The target is the sugar 3,4-ketoisomerase QdtA cupin domain-containing protein from Flavobacteriaceae.

Target sequence: MTSNMGLIKGNNFTDDRGTVHFVNDFSMESVVRLYEISPKDTSIIRAWQAHKEECKWFYCTKGSFKVNVVKIDDFESPSEDLTVNSFELNASHPEVLFIPGGYANGFKAISENSKLMVFSNFGLDASKQDDYRYDTNKWIKNW

Starting antibody Fv, with heavy chain (HC) and light chain (LC) each numbered sequentially from its first residue: VH: EVQLVESGGGLVKPGGSLRLSCAASGYKVGSYQMHWVRQAPGKGLEWIGYIGLYMNDKHYNEKFKTRFTISVDKAKNSAYLQMNSLRAEDTAVYYCTRLSMWKQAFDYWGQGTLVTVSS VL: DIQMTQSPSSLSASVGDRVTITCRASEDIKKYLAWYQQKPGKVPKLLIYDASKLQTGVPSRFSGTGSGTDYTLTISSLQPEDVATYFCQQAYKLPLTFGQGTKLEIK

Co-folded model of the target and the binder:
């Protein structure tokens, strides 16, 4: 059974008071932790973080991000030629990117003052025990 | 330590219903997919279905889809298999088992609970 | 549905023998293949995942190989405690499916 990494589509509604952005198909039933990343500027790359079992959901609340996701074949010694799946998350087009266990992620803000919300099904202590890091340039040379 | 313990098996007449329980410890149910697998006496393993990260994340082998329902009670850290309209061919040991996300394999199994469907 | 066919259905071998069990999928399963051991009266136990990766605590005499549709479980030197039925299982597509099993006995 493959856990389907991918986008959960949302939408928005605008009237005279402003806009509501929503992702109604994002179930938060398993979410136990959240945090928000505000990169200093668009030159900052955060890559690669991987989890064997922890699942994460990425949601851009301001600006936009390029997010790259890689299925890991061997956590101890991942291949150099793994397929990179690329997504753009934009606050104007609400979508949640689901990243199941078994994947590495990396991201970079496309616009200044961008904010990325991260939801997780693991508490902090469990997440620390399931944390794998690889060199930023391992699968992408020009971010 | 992760452990799974099934219960609720027994003798039931054809057409009857039975609810199996799977009590989990050592992790939080709902953070992993919970699968049910059965094994008829002297036979191989047959996948029934799973419930994933939310209550509507349910997937079934079409063979069972109309008669069997999987659910979770997070407060009791337990999963359930509701079996209706039971037939003699449903006689089996029923296992709950957890899927590892990165291994895509069943790394923990319960001890199984026997269901016998006989008149 | 992806059908999994194991060969042989049963075999007998002596302690120390090299044992090979094969598993064929009806379509490419991209190495999403697990092997399980079920000793008599016991529950299944994971041996191999991703076609070739050894589960923690499994003796190194067990190994897996294969790709595409053809996969092999090997026991390099059979031990008395290896008496069991062995199952392959594909994890590529729903419904998840198992091979019919291979019953291994000691002469």

Structures and effects alike are computed, not measured: each effect comes from comparing how a structure prediction model rates the interface with and without the edit.

The starting Fv serves as the current lead, and the first mutant carries HC Met55 to Ile. Met55 sits in CDR-H2, where its backbone hydrogen-bonds to target Glu29 and its side chain packs against the same residue. Once the Met55 to Ile variant is considered, binding is expected to stay about level with the current lead, which is retained. Ile55 keeps both contacts, plausibly because one uncharged, aliphatic side chain replaces another of similar size.

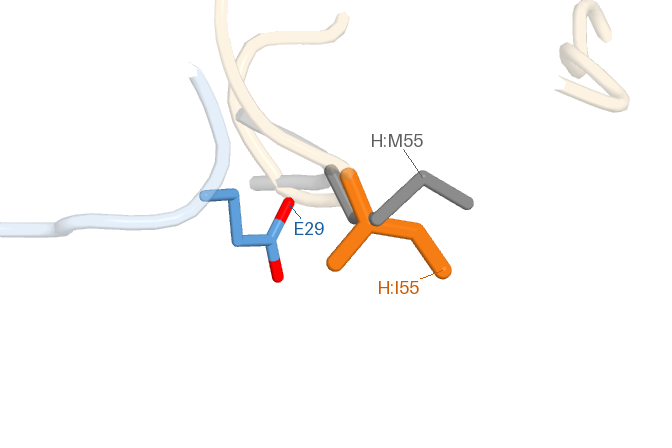
Close-up of HC Met55 to Ile beside target Glu29, with the old side chain in gray, the new one in orange and the target in blue. Only one of the repeated predictions is pictured each time, with dashes for its possible hydrogen bonds; only those that persist from model to model count as bonds in the text.

The next mutant combines two CDR-H3 edits, HC Leu99 to Tyr and HC Gln104 to Asn. Leu99 has no steady contact with the target, while the Gln104 side chain hydrogen-bonds to the backbone of target Thr2. With both edits in place, predicted binding is far weaker than for the current lead, which stays unchanged. The model does not settle on a reliable placement for either new residue, so the contacts offer no explanation, and the loss cannot be assigned to one edit.

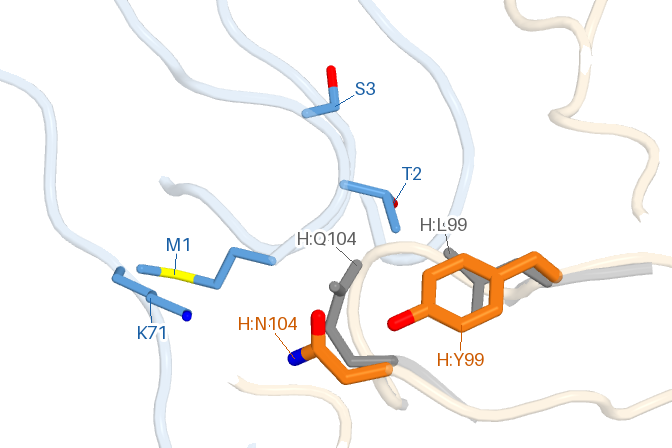
Close-up of HC Leu99 to Tyr and HC Gln104 to Asn, with target Met1, Thr2, Ser3 and Lys71.

In CDR-L2, LC Lys53 to Glu replaces a side chain that hydrogen-bonds to the backbone of target Asp73. The edit was evaluated for its effect on binding to the target, and the predicted call is unfavorable, so Lys53 stays. Glu53 makes no steady contact, and HC Trp102 also loses its packing on target Glu53. A likely reason is charge: the edit puts an acidic side chain near the acidic pair Asp73 and Asp74.

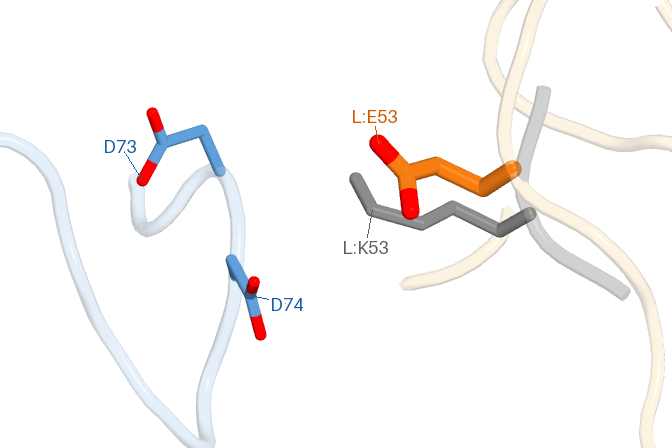
Close-up of LC Lys53 to Glu, with target Asp73 and Asp74.

HC Tyr32 to Lys changes a CDR-H1 residue whose ring packs on target Glu53 and Phe122. For this binder, the edit is predicted to hinder binding severely, and the current lead keeps Tyr32. Lys32 has no dependable modelled position, so its new contacts cannot be read. The loss of an aromatic ring next to Phe122 probably contributes, and a positive charge near Glu53 does not appear to make up for it.

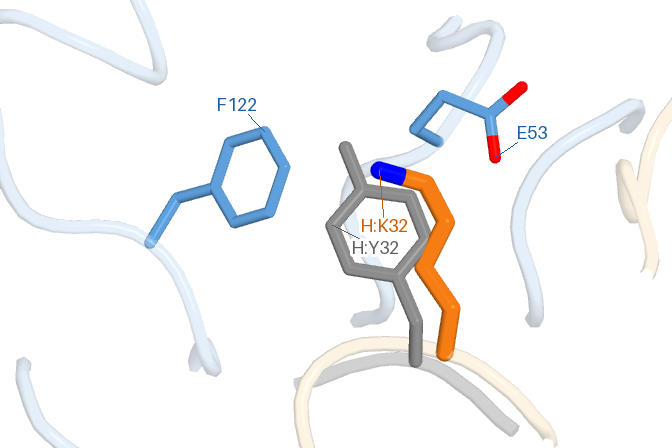
Close-up of HC Tyr32 to Lys, with target Glu53 and Phe122.

Two loops change together in the mutant with HC Met101 to Thr and LC Tyr92 to Ser. Met101, in CDR-H3, hydrogen-bonds through its backbone to target Glu53 and packs on Glu53, Cys55 and Gly101. Tyr92, in CDR-L3, only grazes target Met1. On this prediction, the pair would make binding much weaker, and neither edit is kept. Neither new residue is placed with confidence. Thr is smaller than Met and may fill the space less well, but the mutant does not separate the two edits.

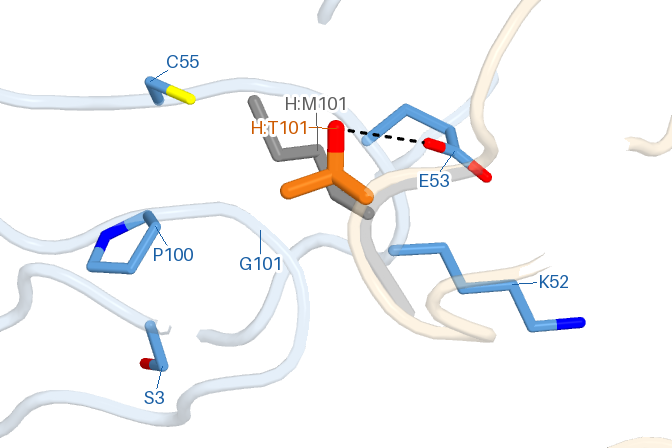
Close-up of HC Met101 to Thr, with target Ser3, Lys52, Glu53, Cys55, Pro100 and Gly101.

HC Trp102 to Tyr exchanges one CDR-H3 aromatic for another. Trp102 pairs backbone to backbone with target Lys52, packs on Lys52, Glu53 and Phe75, and hydrogen-bonds to Glu53. In comparison to the current lead, the binder carrying this edit shows a predicted gain in affinity for the target, and it becomes the new lead. Tyr102 retains the backbone pairing and all the packing but not the hydrogen bond to Glu53. The listed contacts therefore do not explain the gain.

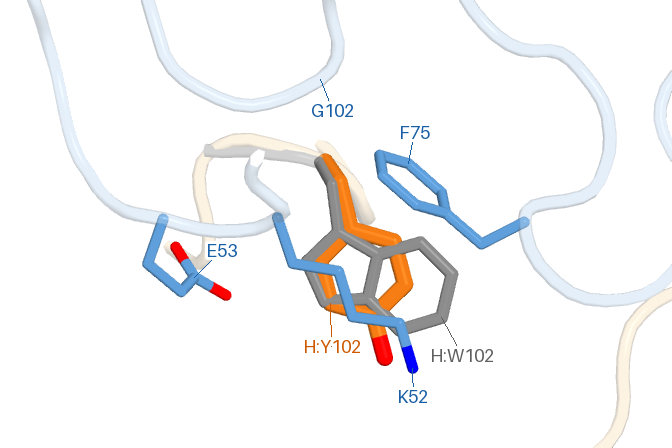
Close-up of HC Trp102 to Tyr, with target Lys52, Glu53, Phe75 and Gly102.

The following mutant adds HC Tyr54 to Asn and HC Met55 to Arg, neighbors in CDR-H2. Tyr54 packs on target Ser27 and Glu29; Met55 packs on Glu29 and hydrogen-bonds to it through its backbone. Once this double variant is considered, binding is expected to increase relative to the current lead, and both edits are carried forward. Asn54 still packs on Ser27 and Glu29. Arg55 preserves the Met55 contacts and adds a salt bridge with Glu29, although LC Tyr32 loses its packing on target Lys71. The opposite charges at Arg55 and Glu29 are a reasonable source of the gain, but Asn54 was not tested apart from Arg55.

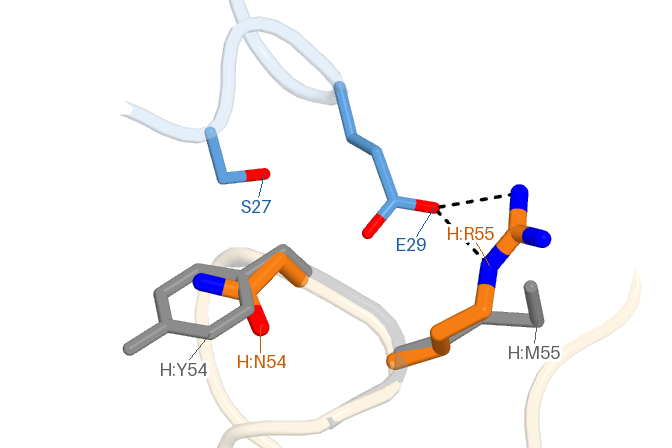
Close-up of HC Tyr54 to Asn and HC Met55 to Arg, with target Ser27 and Glu29.

HC Ser100 to Tyr places a large ring in CDR-H3 where a small side chain hydrogen-bonds to target Glu53. With this edit in place, predicted binding to the target is far weaker than for the current lead, so Ser100 remains. Tyr100 packs on Glu53, yet HC Met101 and HC Tyr102 both lose their packing there, and Tyr102 also loses its backbone pairing with target Lys52. The added bulk probably disturbs its neighbors.

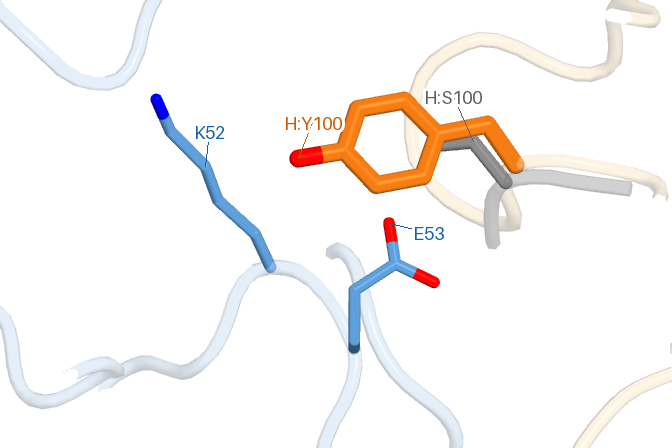
Close-up of HC Ser100 to Tyr, with target Lys52 and Glu53.

HC Gln33 to Glu alters a CDR-H1 residue that makes only marginal contact with target Ser3. The edit was evaluated for its effect on binding to the target, and the predicted call is neutral; it is not carried forward. Glu33 hydrogen-bonds to target Thr2 and Ser3 and packs on Thr2, where HC Leu99 now packs as well. Why these extra contacts bring no predicted benefit is not evident from the model.

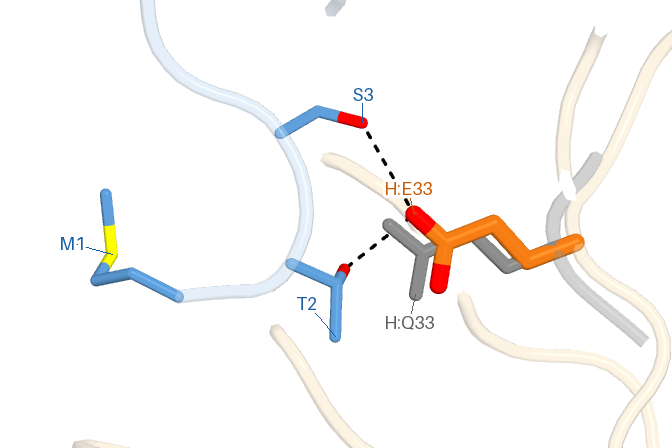
Close-up of HC Gln33 to Glu, with target Met1, Thr2 and Ser3.

LC Ala91 to Gly removes a methyl group from CDR-L3, at a residue joined to target Met1 by a backbone-to-backbone hydrogen bond. For this binder, the edit is predicted to be roughly binding-neutral, and Ala91 stays in the lead. Gly91 keeps the bond, as might be expected of a contact that does not use the side chain. Salt bridges also appear from HC Lys74 to target Glu29 and from LC Lys53 to target Asp74, without a clear predicted gain.

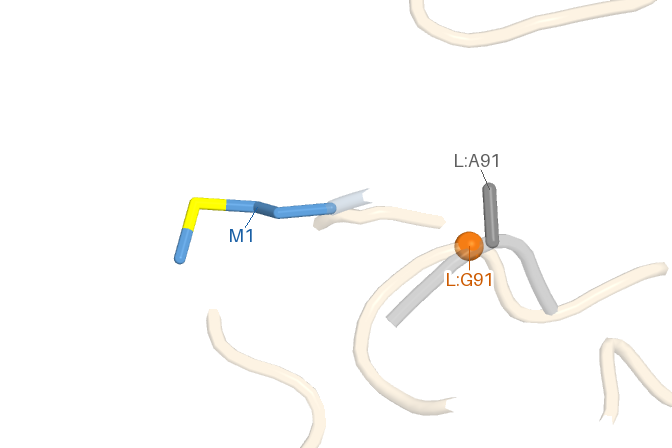
Close-up of LC Ala91 to Gly, with target Met1.

HC Leu99 to Tyr returns, now paired with HC Ser100 to Gly. In the lead, Leu99 still lacks a steady target contact and Ser100 hydrogen-bonds to target Glu53. On this prediction, the pair would make binding much weaker, and the lead is unchanged. Tyr99 packs on target Thr2, but Gly100 scarcely meets Glu53. HC Asn54 gains a hydrogen bond to Ser27, HC Met101 packs on Pro100, and the HC Tyr102 backbone bonds to Glu53. Against that, HC Ser31 loses its backbone bond to Asn121, HC Tyr32 its packing on Phe122, and Met101 its packing on Glu53. Gly has no side chain to replace the serine's hydrogen bond, which may be part of the loss, but the two edits are not separated.

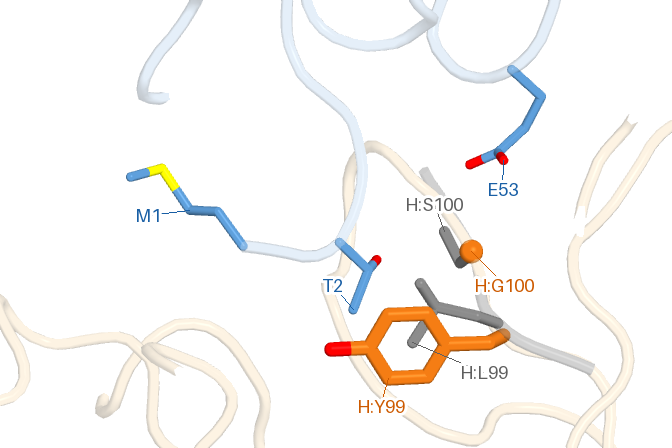
Close-up of HC Leu99 to Tyr and HC Ser100 to Gly, with target Met1, Thr2 and Glu53.

HC Gln104 to Tyr revisits CDR-H3 at a residue that, in the current lead, has only slight contact with target Met1 and Thr2. In comparison to the current lead, the binder carrying this edit shows a predicted loss of affinity for the target, so Gln104 is retained. Tyr104 packs on target Lys71 instead. That new contact does not explain the drop.

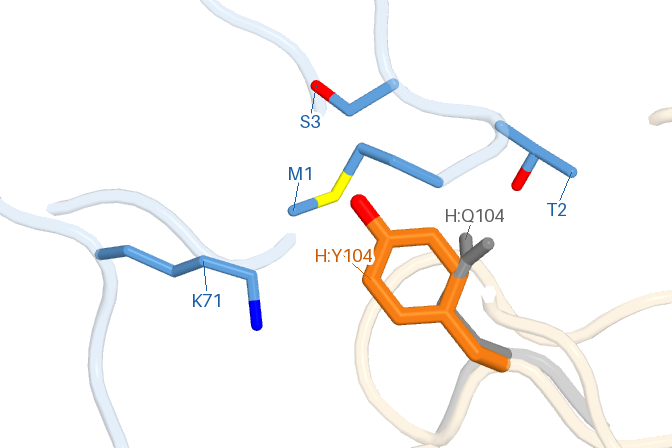
Close-up of HC Gln104 to Tyr, with target Met1, Thr2, Ser3 and Lys71.

HC Gly30 to Leu gives a side chain to a CDR-H1 position that lies near target Ser30 with little real contact. Once this variant is considered, binding is expected to increase relative to the current lead, and Leu30 joins the edits carried forward. Leu30 packs on target Glu29. The larger nonpolar side chain likely adds contact surface that glycine cannot supply.

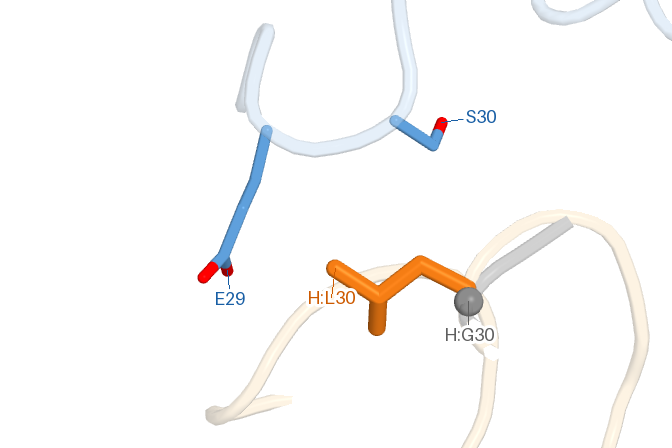
Close-up of HC Gly30 to Leu, with target Glu29 and Ser30.

The next mutant joins HC Tyr102 to Trp with LC Tyr92 to Asp. Tyr102 pairs with the backbone of target Lys52 and packs on Lys52, Glu53 and Phe75; Tyr92 pairs backbone to backbone with target Met1. With both edits in place, predicted binding to the target is weaker than for the current lead, which keeps both tyrosines. Trp102 holds the Tyr102 contacts and adds a hydrogen bond to Glu53, Asp92 keeps its backbone bond, and HC Lys28 newly packs on target Val32. Nothing in these contacts accounts for the loss, and the edits are not separated.

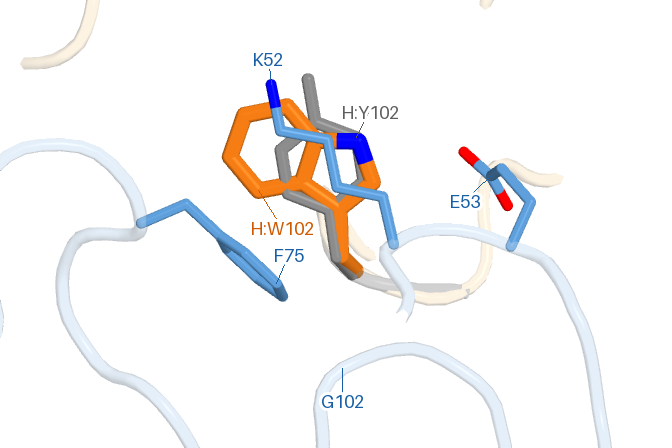
Close-up of HC Tyr102 to Trp, with target Lys52, Glu53, Phe75 and Gly102.

HC Tyr102 to Lys tests a charged, non-aromatic side chain at the same CDR-H3 position, where Tyr102 packs on target Lys52, Glu53 and Phe75 and pairs with the Lys52 backbone. The edit was evaluated for its effect on binding to the target, and the predicted call is strongly unfavorable; Tyr102 stays. Lys102 keeps the backbone pairing and packs on Lys52 and Phe75, but not on Glu53. The close approach of HC Asp107 to Glu53 also disappears. Like charges at Lys102 and target Lys52 probably repel, and the aromatic ring is gone.

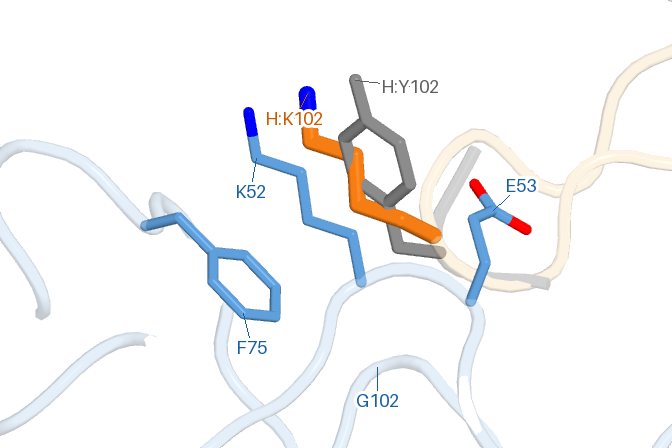
Close-up of HC Tyr102 to Lys, with target Lys52, Glu53, Phe75 and Gly102.

HC Leu30 to Phe replaces the CDR-H1 leucine that packs on target Glu29 with an aromatic side chain. For this binder, the edit is predicted to be close to binding-neutral, and Leu30 is retained. Phe30 packs on both Glu29 and Ser30. Either bulky nonpolar side chain seems able to cover this spot.

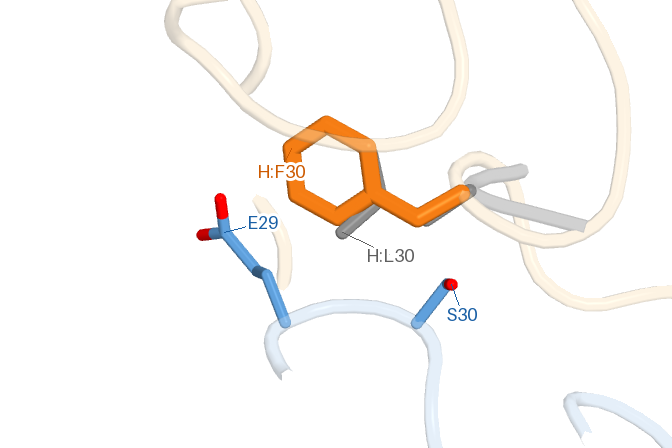
Close-up of HC Leu30 to Phe, with target Glu29 and Ser30.

HC Tyr32 to Trp and HC Tyr102 to Trp enlarge two aromatic residues at once, in CDR-H1 and CDR-H3. Tyr32 packs on target Glu53 and Phe122, and Tyr102 makes the Lys52, Glu53 and Phe75 contacts already described. On this prediction, the pair would make binding weaker, and the lead stands. Both tryptophans keep the earlier packing and add hydrogen bonds to Glu53, while HC Leu99 packs on target Thr2. The contacts do not explain the decline, and the mutant does not show which edit is responsible.

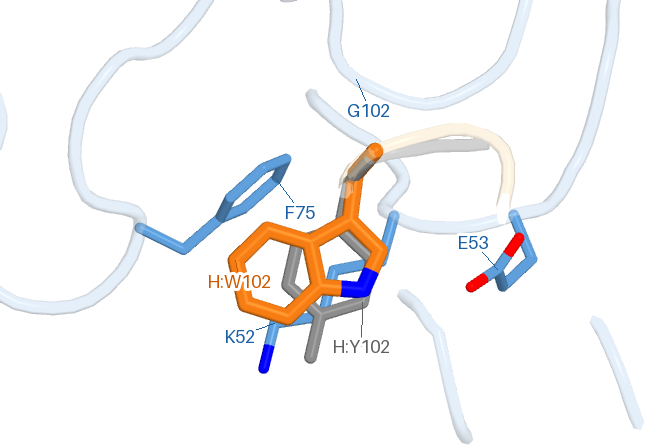
Close-up of HC Tyr102 to Trp, with target Lys52, Glu53, Phe75 and Gly102.

The best design overall carries HC Gly30 to Leu, Tyr54 to Asn, Met55 to Arg and Trp102 to Tyr, and its predicted binding is far stronger than that of the starting Fv.

Final design: VH: EVQLVESGGGLVKPGGSLRLSCAASGYKVLSYQMHWVRQAPGKGLEWIGYIGLNRNDKHYNEKFKTRFTISVDKAKNSAYLQMNSLRAEDTAVYYCTRLSMYKQAFDYWGQGTLVTVSS VL: DIQMTQSPSSLSASVGDRVTITCRASEDIKKYLAWYQQKPGKVPKLLIYDASKLQTGVPSRFSGTGSGTDYTLTISSLQPEDVATYFCQQAYKLPLTFGQGTKLEIK

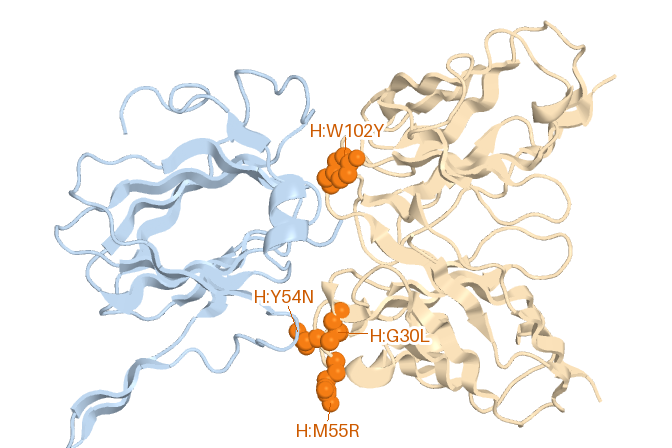
The whole final complex, with the target in pale blue, the binder in pale orange and the side chains that differ from the start shown as orange spheres.

The predictions favor a binder that meets this target mainly through its heavy chain. Around target Glu29, they favor a bulky nonpolar residue at HC 30, where Leu and Phe rank alike and above Gly. Arg at HC 55 suits the acidic Glu29, whereas Ile merely matches Met; since Arg arrived with Asn54, its own share remains open.

Around target Lys52, Glu53 and Phe75, HC 102 favors an aromatic residue. Tyr ranks above Trp in the one direct comparison, and both mutants that restore Trp alongside another edit also fall. Lys is best avoided beside Lys52. HC 100 favors a small, polar Ser: Tyr is strongly disfavored, and Gly fares badly in a pair. HC 32 favors Tyr over Lys, while Trp there is unresolved. Met at HC 101 is worth keeping, though its only replacement was tested together with a light-chain edit.

Near target Thr2, Tyr at HC 99 appears only in two strongly disfavored pairs, so caution is sensible but the blame is unproven. Gln at HC 104 is favored over Tyr, and Asn there is known only from one of those pairs. Glu at HC 33 changes little despite its added contacts.

On the light chain, a basic Lys at LC 53 suits the acidic Asp73 and Asp74, and Glu should be avoided. LC 91 tolerates Ala or Gly while its backbone bond to Met1 persists. Replacements at LC 92 were never isolated. HC Leu53, which packs on target Cys55, Trp57 and Phe98, was never varied, so keeping it is a cautious choice, not a tested lesson.